# Reading the interface between a nanobody and a DUF4783 protein

The target, a DUF4783 domain-containing protein from a Saprospiraceae bacterium: MMRILRICVFLFLSQLASGQNINGVFEAIRKVDLVALNVLFDNKMEYCYDNQIEFVDKTIALKALKAFLERNAPKSMTPMHKGNSKGDDSNFAIAIMESTNGKKFRFYIYAETIQGKTLVQELRIDKVN

The starting nanobody: QVQLVESGGGLVQAGASLRLSCAASGSTFDSFVRDIGWYRQAPGKQRELVAAIFVPFGSTNYADSVKGRFTISRDRAKNMVYLQMNSLKPEDTAVYYCNFRRRRRRQVTESWGQGTQVTVSS

The site lies mostly on target strands, where Phe92, Ile94, Tyr108 and Tyr110 meet the binder's CDR1 and CDR2 loops, and the acidic Asp42, Glu46 and Glu122 pair with binder arginines. Numbering runs sequentially along each chain. All structures and effects here come from computation, not experiment.

## The CDR1 and CDR2 contacts

Binder Ser31 in CDR1 rests on target Phe92, while Thr60 in CDR2 has no steady partner. Is Ser31→Phe/Thr60→Pro predicted to bind more strongly or more weakly than the starting design?

More strongly, and both substitutions are kept. Phe31 spreads over target Asn84, Ser85, Ser90, Asn91, Phe92 and Tyr110, partly taking over from binder Phe32. Pro60 makes no steady contact, so the ring is the likelier contributor, though this round cannot separate them.

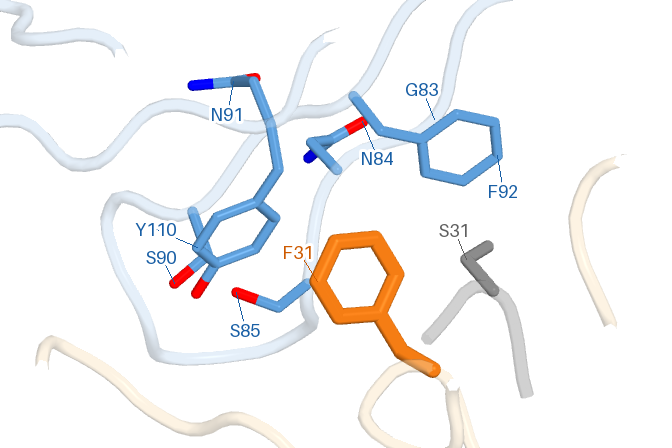
Ser31→Phe near target Phe92 and Tyr110, with the old side chain gray, the new one orange and target residues blue. Only one of the repeated predictions is pictured each time, with dashes for its possible hydrogen bonds; the text counts only contacts that most of the models share.

Binder Phe57 in CDR2 lies against target Ile94, Arg106, Phe107, Tyr108 and Asp126, and Arg105 in CDR3 pairs with target Asp88. Would Phe57→Gln/Arg105→Asp disrupt modelled binding?

Yes, it falls below the best design so far. Gln57 keeps only Ile94 and Arg106, while Asp105 loses the salt bridge and sits near the like-charged target Glu112. Either could be costly.

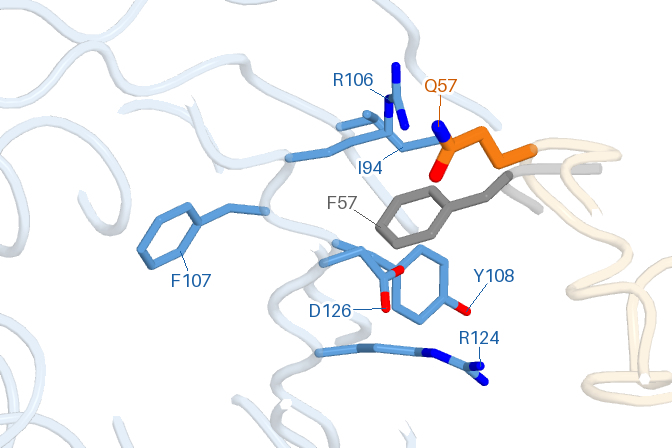
Phe57→Gln beside target Ile94, Arg106 and Tyr108.

Binder Phe32 touches target Ser85, and Phe54 in CDR2 meets target Tyr108 and Arg124. In your opinion, does Phe32→Trp/Phe54→Trp push predicted affinity up or down?

Down, by a lot. Trp32 shifts to target Tyr110 and Trp54 keeps the same partners, but binder Arg34, Phe57 and Arg105 each lose a contact. The bulkier rings may unsettle their neighbours.

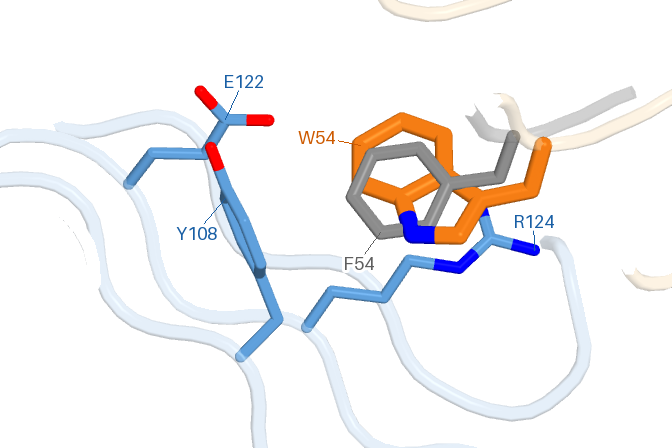
Phe54→Trp beside target Tyr108, Glu122 and Arg124.

Binder Phe31 covers the target patch around Phe92, and Arg105 pairs with target Asp88. Indicate whether Phe31→Leu/Arg105→Tyr raises, lowers or preserves predicted binding.

It lowers it. Leu31 only grazes target Ser85, and both Tyr105 and the neighbouring Arg104 lose salt bridges to Asp88. Lost packing and lost charge pairing may both matter.

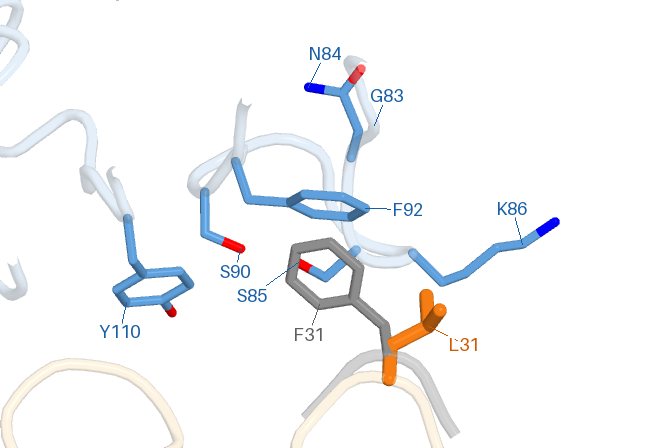
Phe31→Leu near target Ser85, Phe92 and Tyr110.

## Target Arg124 and the surrounding strands

Binder Asp35 in CDR1 forms a salt bridge with target Arg124. Is Asp35→Tyr expected to bind more strongly or more weakly than the best design so far?

More strongly, so Tyr35 joins the design. It hydrogen-bonds to Arg124 and packs against target Ile53. Keeping a polar link while covering a hydrophobic side chain seems worth more than the salt bridge.

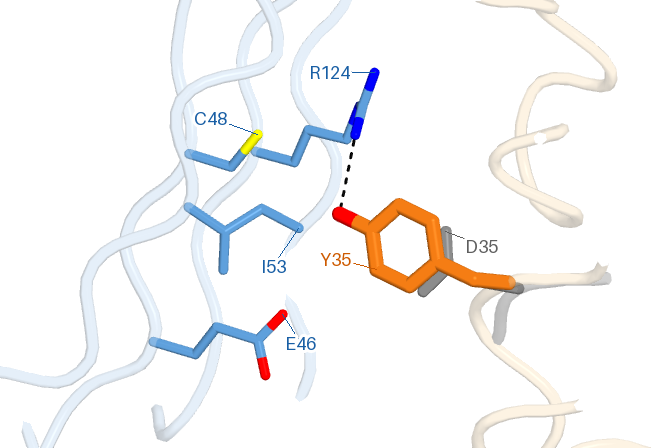
Asp35→Tyr beside target Ile53 and Arg124.

Binder Phe57 sits among target Ile94, Tyr108 and their neighbours, while Arg101 in CDR3 brushes target Ile53 and Phe55. Would Phe57→Asp/Arg101→His disrupt predicted binding?

Yes, severely. Asp57 touches only target His81 and Ile94, and His101 hydrogen-bonds to target Glu46. A small charged group probably cannot replace the ring's broad packing, though His101 may share the blame.

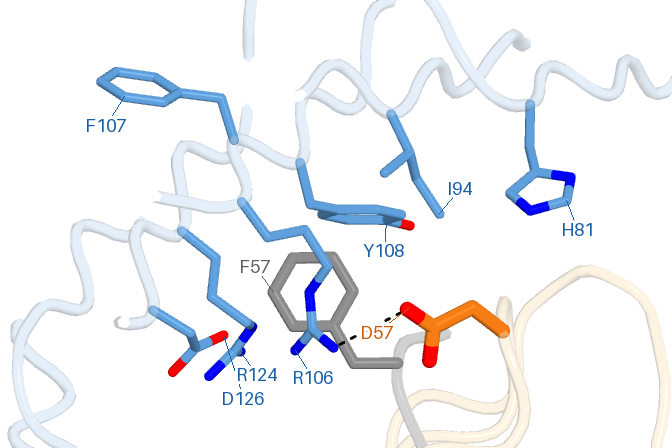
Phe57→Asp near target His81, Ile94 and Tyr108.

Binder Phe32 touches target Ser85 and Asp88, and Asn61 in CDR2 touches target Asn51. Do you think Phe32→Trp/Asn61→Phe moves computed affinity up or down?

Down. Trp32 reaches target Ser85, Ser90 and Tyr110, Phe61 stays on Asn51, and binder Arg105 swaps its salt bridge from Asp88 to target Glu112. These contacts do not clearly explain the decline.

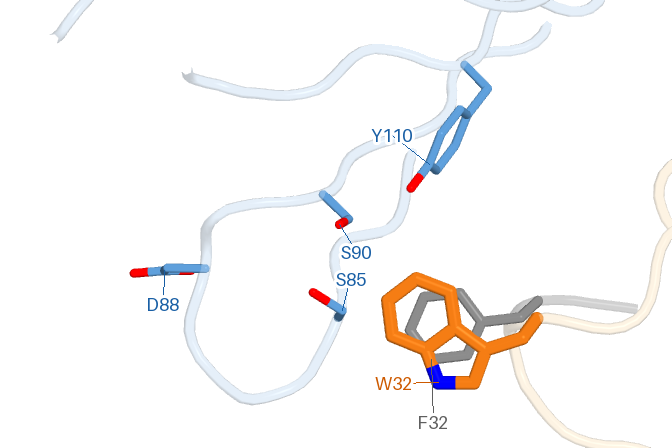
Phe32→Trp among target Ser85, Asp88, Ser90 and Tyr110.

Binder Phe31 stretches from target Gly83 to Phe92 and Tyr110. Does Phe31→Lys raise, lower or preserve modelled binding?

It lowers it. Lys31 packs against and hydrogen-bonds to target Ser85 but leaves the rest of the patch. That bond apparently cannot repay the loss of a flat aromatic surface.

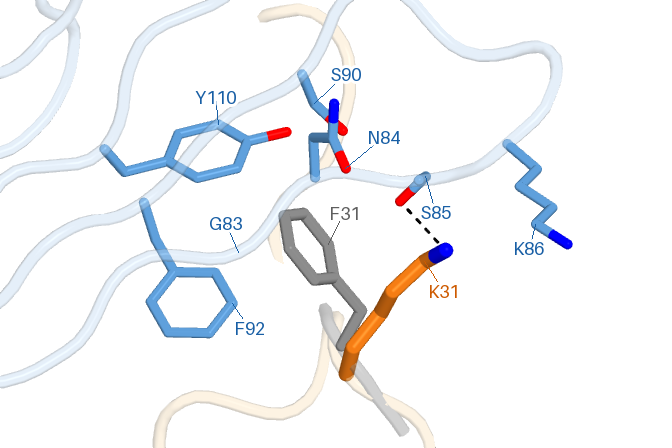
Phe31→Lys near target Ser85, Phe92 and Tyr110.

## CDR3 and the CDR1 side chains

Binder Arg102 and Gln107, both in CDR3, have no steady target contact. Is Arg102→Leu/Gln107→Val predicted to be a stronger or weaker binder than the best design so far?

Stronger, and both are carried forward. Neither new residue engages the target, but binder Arg103 now packs on target Tyr110, and Arg104 and Arg105 on target Asp88. The effect may be indirect, through the loop's shape.

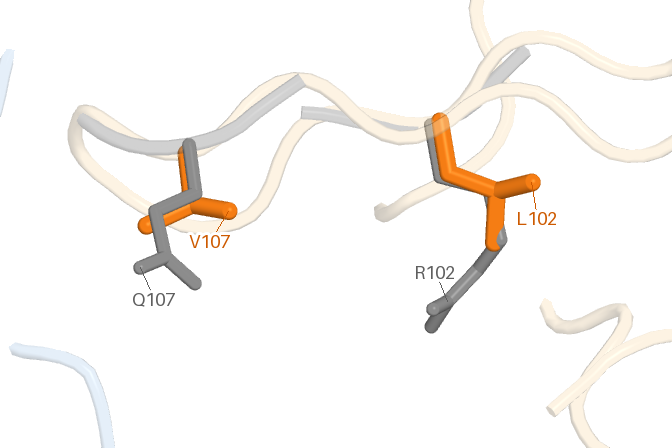
Arg102→Leu/Gln107→Val, with no target residue close enough to draw.

Binder Phe31 lies on target Asn84, Ser85, Ser90, Phe92 and Tyr110. Would Phe31→Leu alone disrupt computed binding?

Yes, greatly. Leu31 retains only Phe92. Being hydrophobic is apparently not enough here, since a branched chain covers less of the patch than a ring.

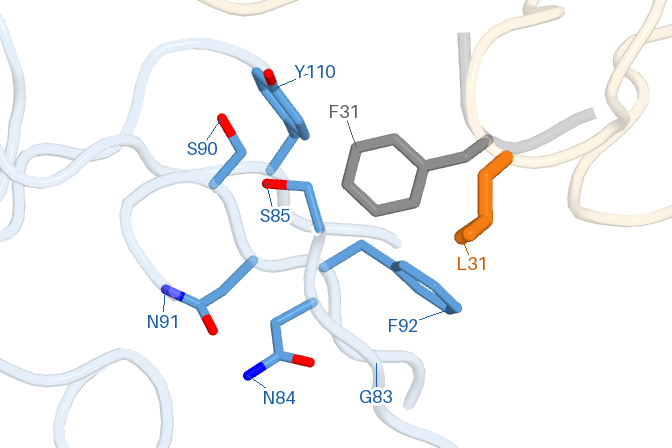
Phe31→Leu near target Asn84, Ser90, Phe92 and Tyr110.

Binder Phe31 covers that same patch, and Tyr35 links target Ile53 and Arg124. Which way would you expect Phe31→Ser/Tyr35→Asp to push predicted affinity?

Sharply down. With both starting residues restored, Ser31 has no steady contact and Asp35 hardly reaches Arg124. Binder Phe32 moves onto target Phe92 and Tyr110, but apparently cannot make up for two missing rings.

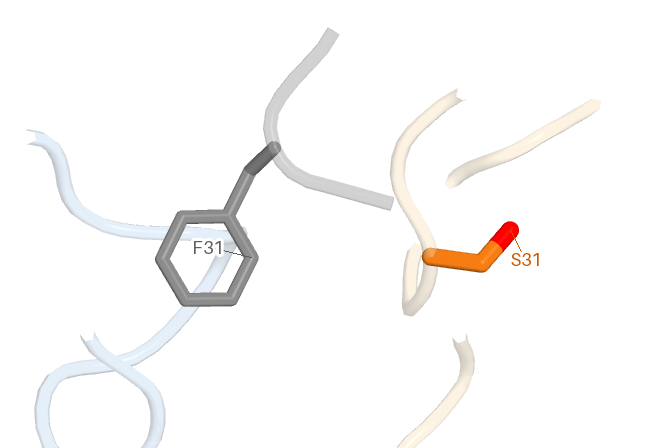
Phe31→Ser, with the old binder laid onto the new pose and no target residue close enough to draw.

Binder Phe32 only skims target Ser85 and Asp88, while Tyr35 holds target Ile53 and Arg124. Indicate whether Phe32→Asn/Tyr35→Asp raises, lowers or preserves expected binding.

It lowers it. Asn32 has no steady partner, and Asp35 forms a salt bridge with Arg124 but leaves Ile53. This fits the earlier preference for tyrosine, although Asn32 may contribute.

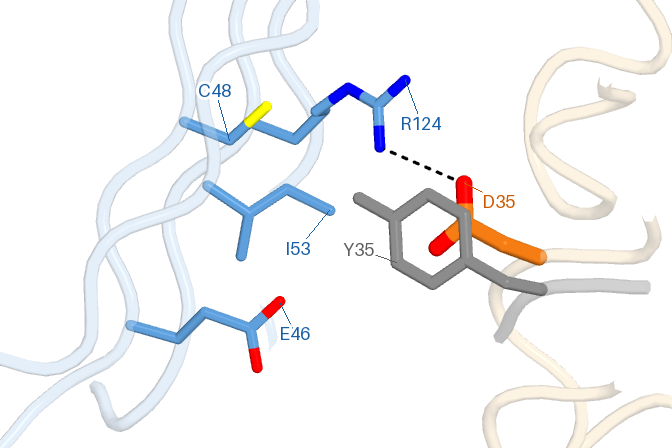
Tyr35→Asp beside target Ile53 and Arg124.

Binder Phe31 rests on the target's Phe92 patch, and Tyr35 on its Ile53 and Arg124. Is Phe31→Ile/Tyr35→Trp modelled as stronger or weaker than the best design so far?

Far weaker. Ile31 misses target Ser90 and Tyr110, while Trp35 packs on Arg124 without the hydrogen bond or the Ile53 contact. Both positions probably need a particular shape as well as bulk.

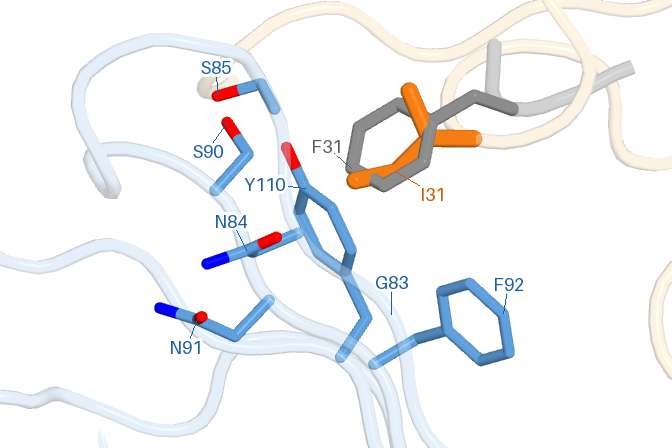
Phe31→Ile near target Ser90, Phe92 and Tyr110.

## CDR2 and the face around target Tyr108

Binder Phe57 contacts target Ile94, Arg106, Phe107, Tyr108, Arg124 and Asp126, and Arg104 in CDR3 pairs with target Asp88. Would Phe57→Thr/Arg104→Tyr disrupt predicted binding?

Yes, badly. Thr57 reaches only Ile94 and Arg106, and Tyr104 finds no steady partner. The loss plausibly reflects both reduced packing and a missing salt bridge.

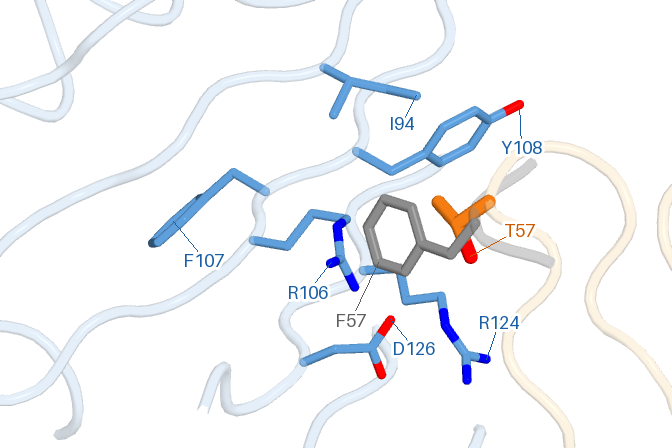
Phe57→Thr near target Ile94, Arg106 and Tyr108.

Binder Phe54 and Phe57 both press on target Tyr108 and Arg124. What is your view: does Phe54→Glu/Phe57→Asp send computed affinity up or down?

Far down. The variant cannot be placed on the target with confidence, so its contacts are unknown. Despite the nearby target arginines, two acids seem poor replacements for aromatic packing.

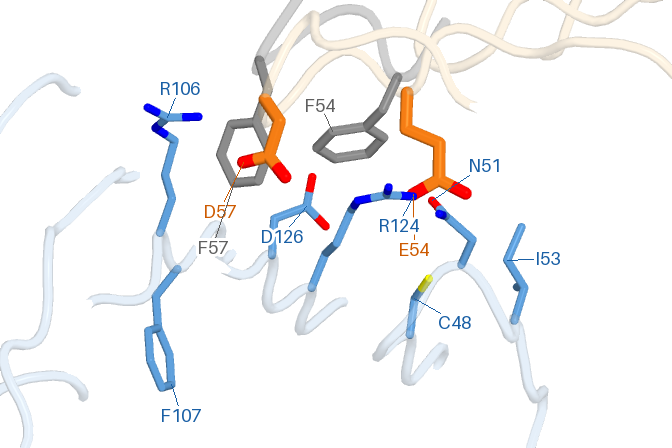
Phe54→Glu/Phe57→Asp, laid onto the earlier design's pose, near target Arg106, Arg124 and Asp126.

Binder Phe57 fills its site beside target Tyr108, while Arg101 pairs with target Glu46 and packs on target Phe55. Does Phe57→Tyr/Arg101→Lys raise, lower or preserve predicted binding?

It lowers it greatly, although both changes are conservative. Tyr57 gains a hydrogen bond to target Asp126, binder Ser59 loses one, and the ring leaves target Phe107 and Arg124. Lys101 has no steady contact, so either substitution could be responsible.

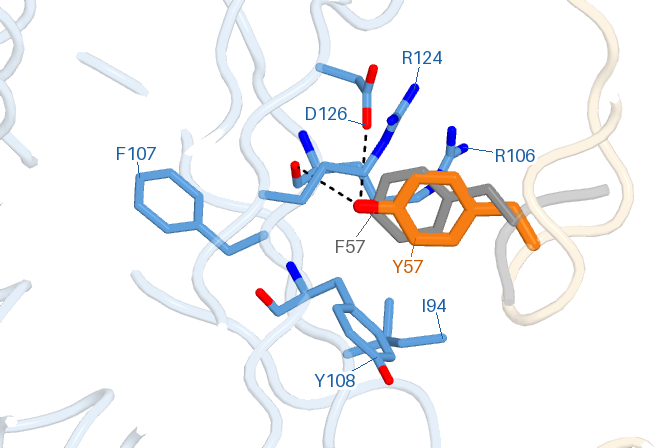
Phe57→Tyr near target Phe107, Arg124 and Asp126.

Binder Phe54 sits against target Tyr108 and Arg124. Is Phe54→Trp alone expected to bind more strongly or more weakly than the best design so far?

More weakly. Trp54 keeps both partners, but binder Arg34, Ser59 and Asn61 lose contacts with target Tyr110, Asp126 and Asn51, respectively. The larger ring may nudge the surrounding interface out of place.

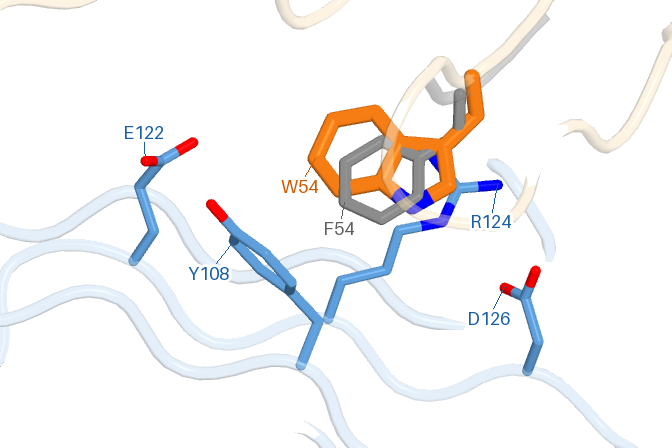
Phe54→Trp beside target Tyr108, Arg124 and Asp126.

## What this target wants

The best design overall carries Ser31→Phe/Asp35→Tyr/Thr60→Pro/Arg102→Leu/Gln107→Val. It is predicted to bind far better than the start, with a confidently modelled interface.

Its sequence: QVQLVESGGGLVQAGASLRLSCAASGSTFDFFVRYIGWYRQAPGKQRELVAAIFVPFGSPNYADSVKGRFTISRDRAKNMVYLQMNSLKPEDTAVYYCNFRLRRRRVVTESWGQGTQVTVSS

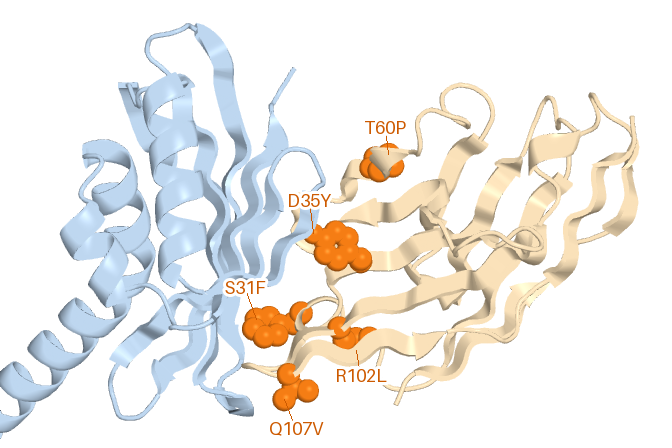
The final complex, with the target pale blue, the binder pale orange and side chains that differ from the start as orange spheres.

The predictions favor four aromatic binder residues: Phe31 on the target's Phe92 and Tyr110 patch, Tyr35 linking target Ile53 and Arg124, Phe54 on target Tyr108 and Arg124, and Phe57 between target Ile94 and Asp126. Single substitutions support the first three, whereas position 57 is only ever changed alongside another.

Around these rings, the favored design pairs binder arginines 34, 101 and 103 to 106 with target Asp42, Glu46, Asp88, Glu112 and Glu122. Leu102 and Val107 help as a pair without steady target contact.

The predictions argue against aliphatic or polar residues at binder position 31, aspartate at 35 and tryptophan at 54. With less certainty, they also discourage replacing Phe32, Phe57 or the CDR3 arginines that reach the target's acids.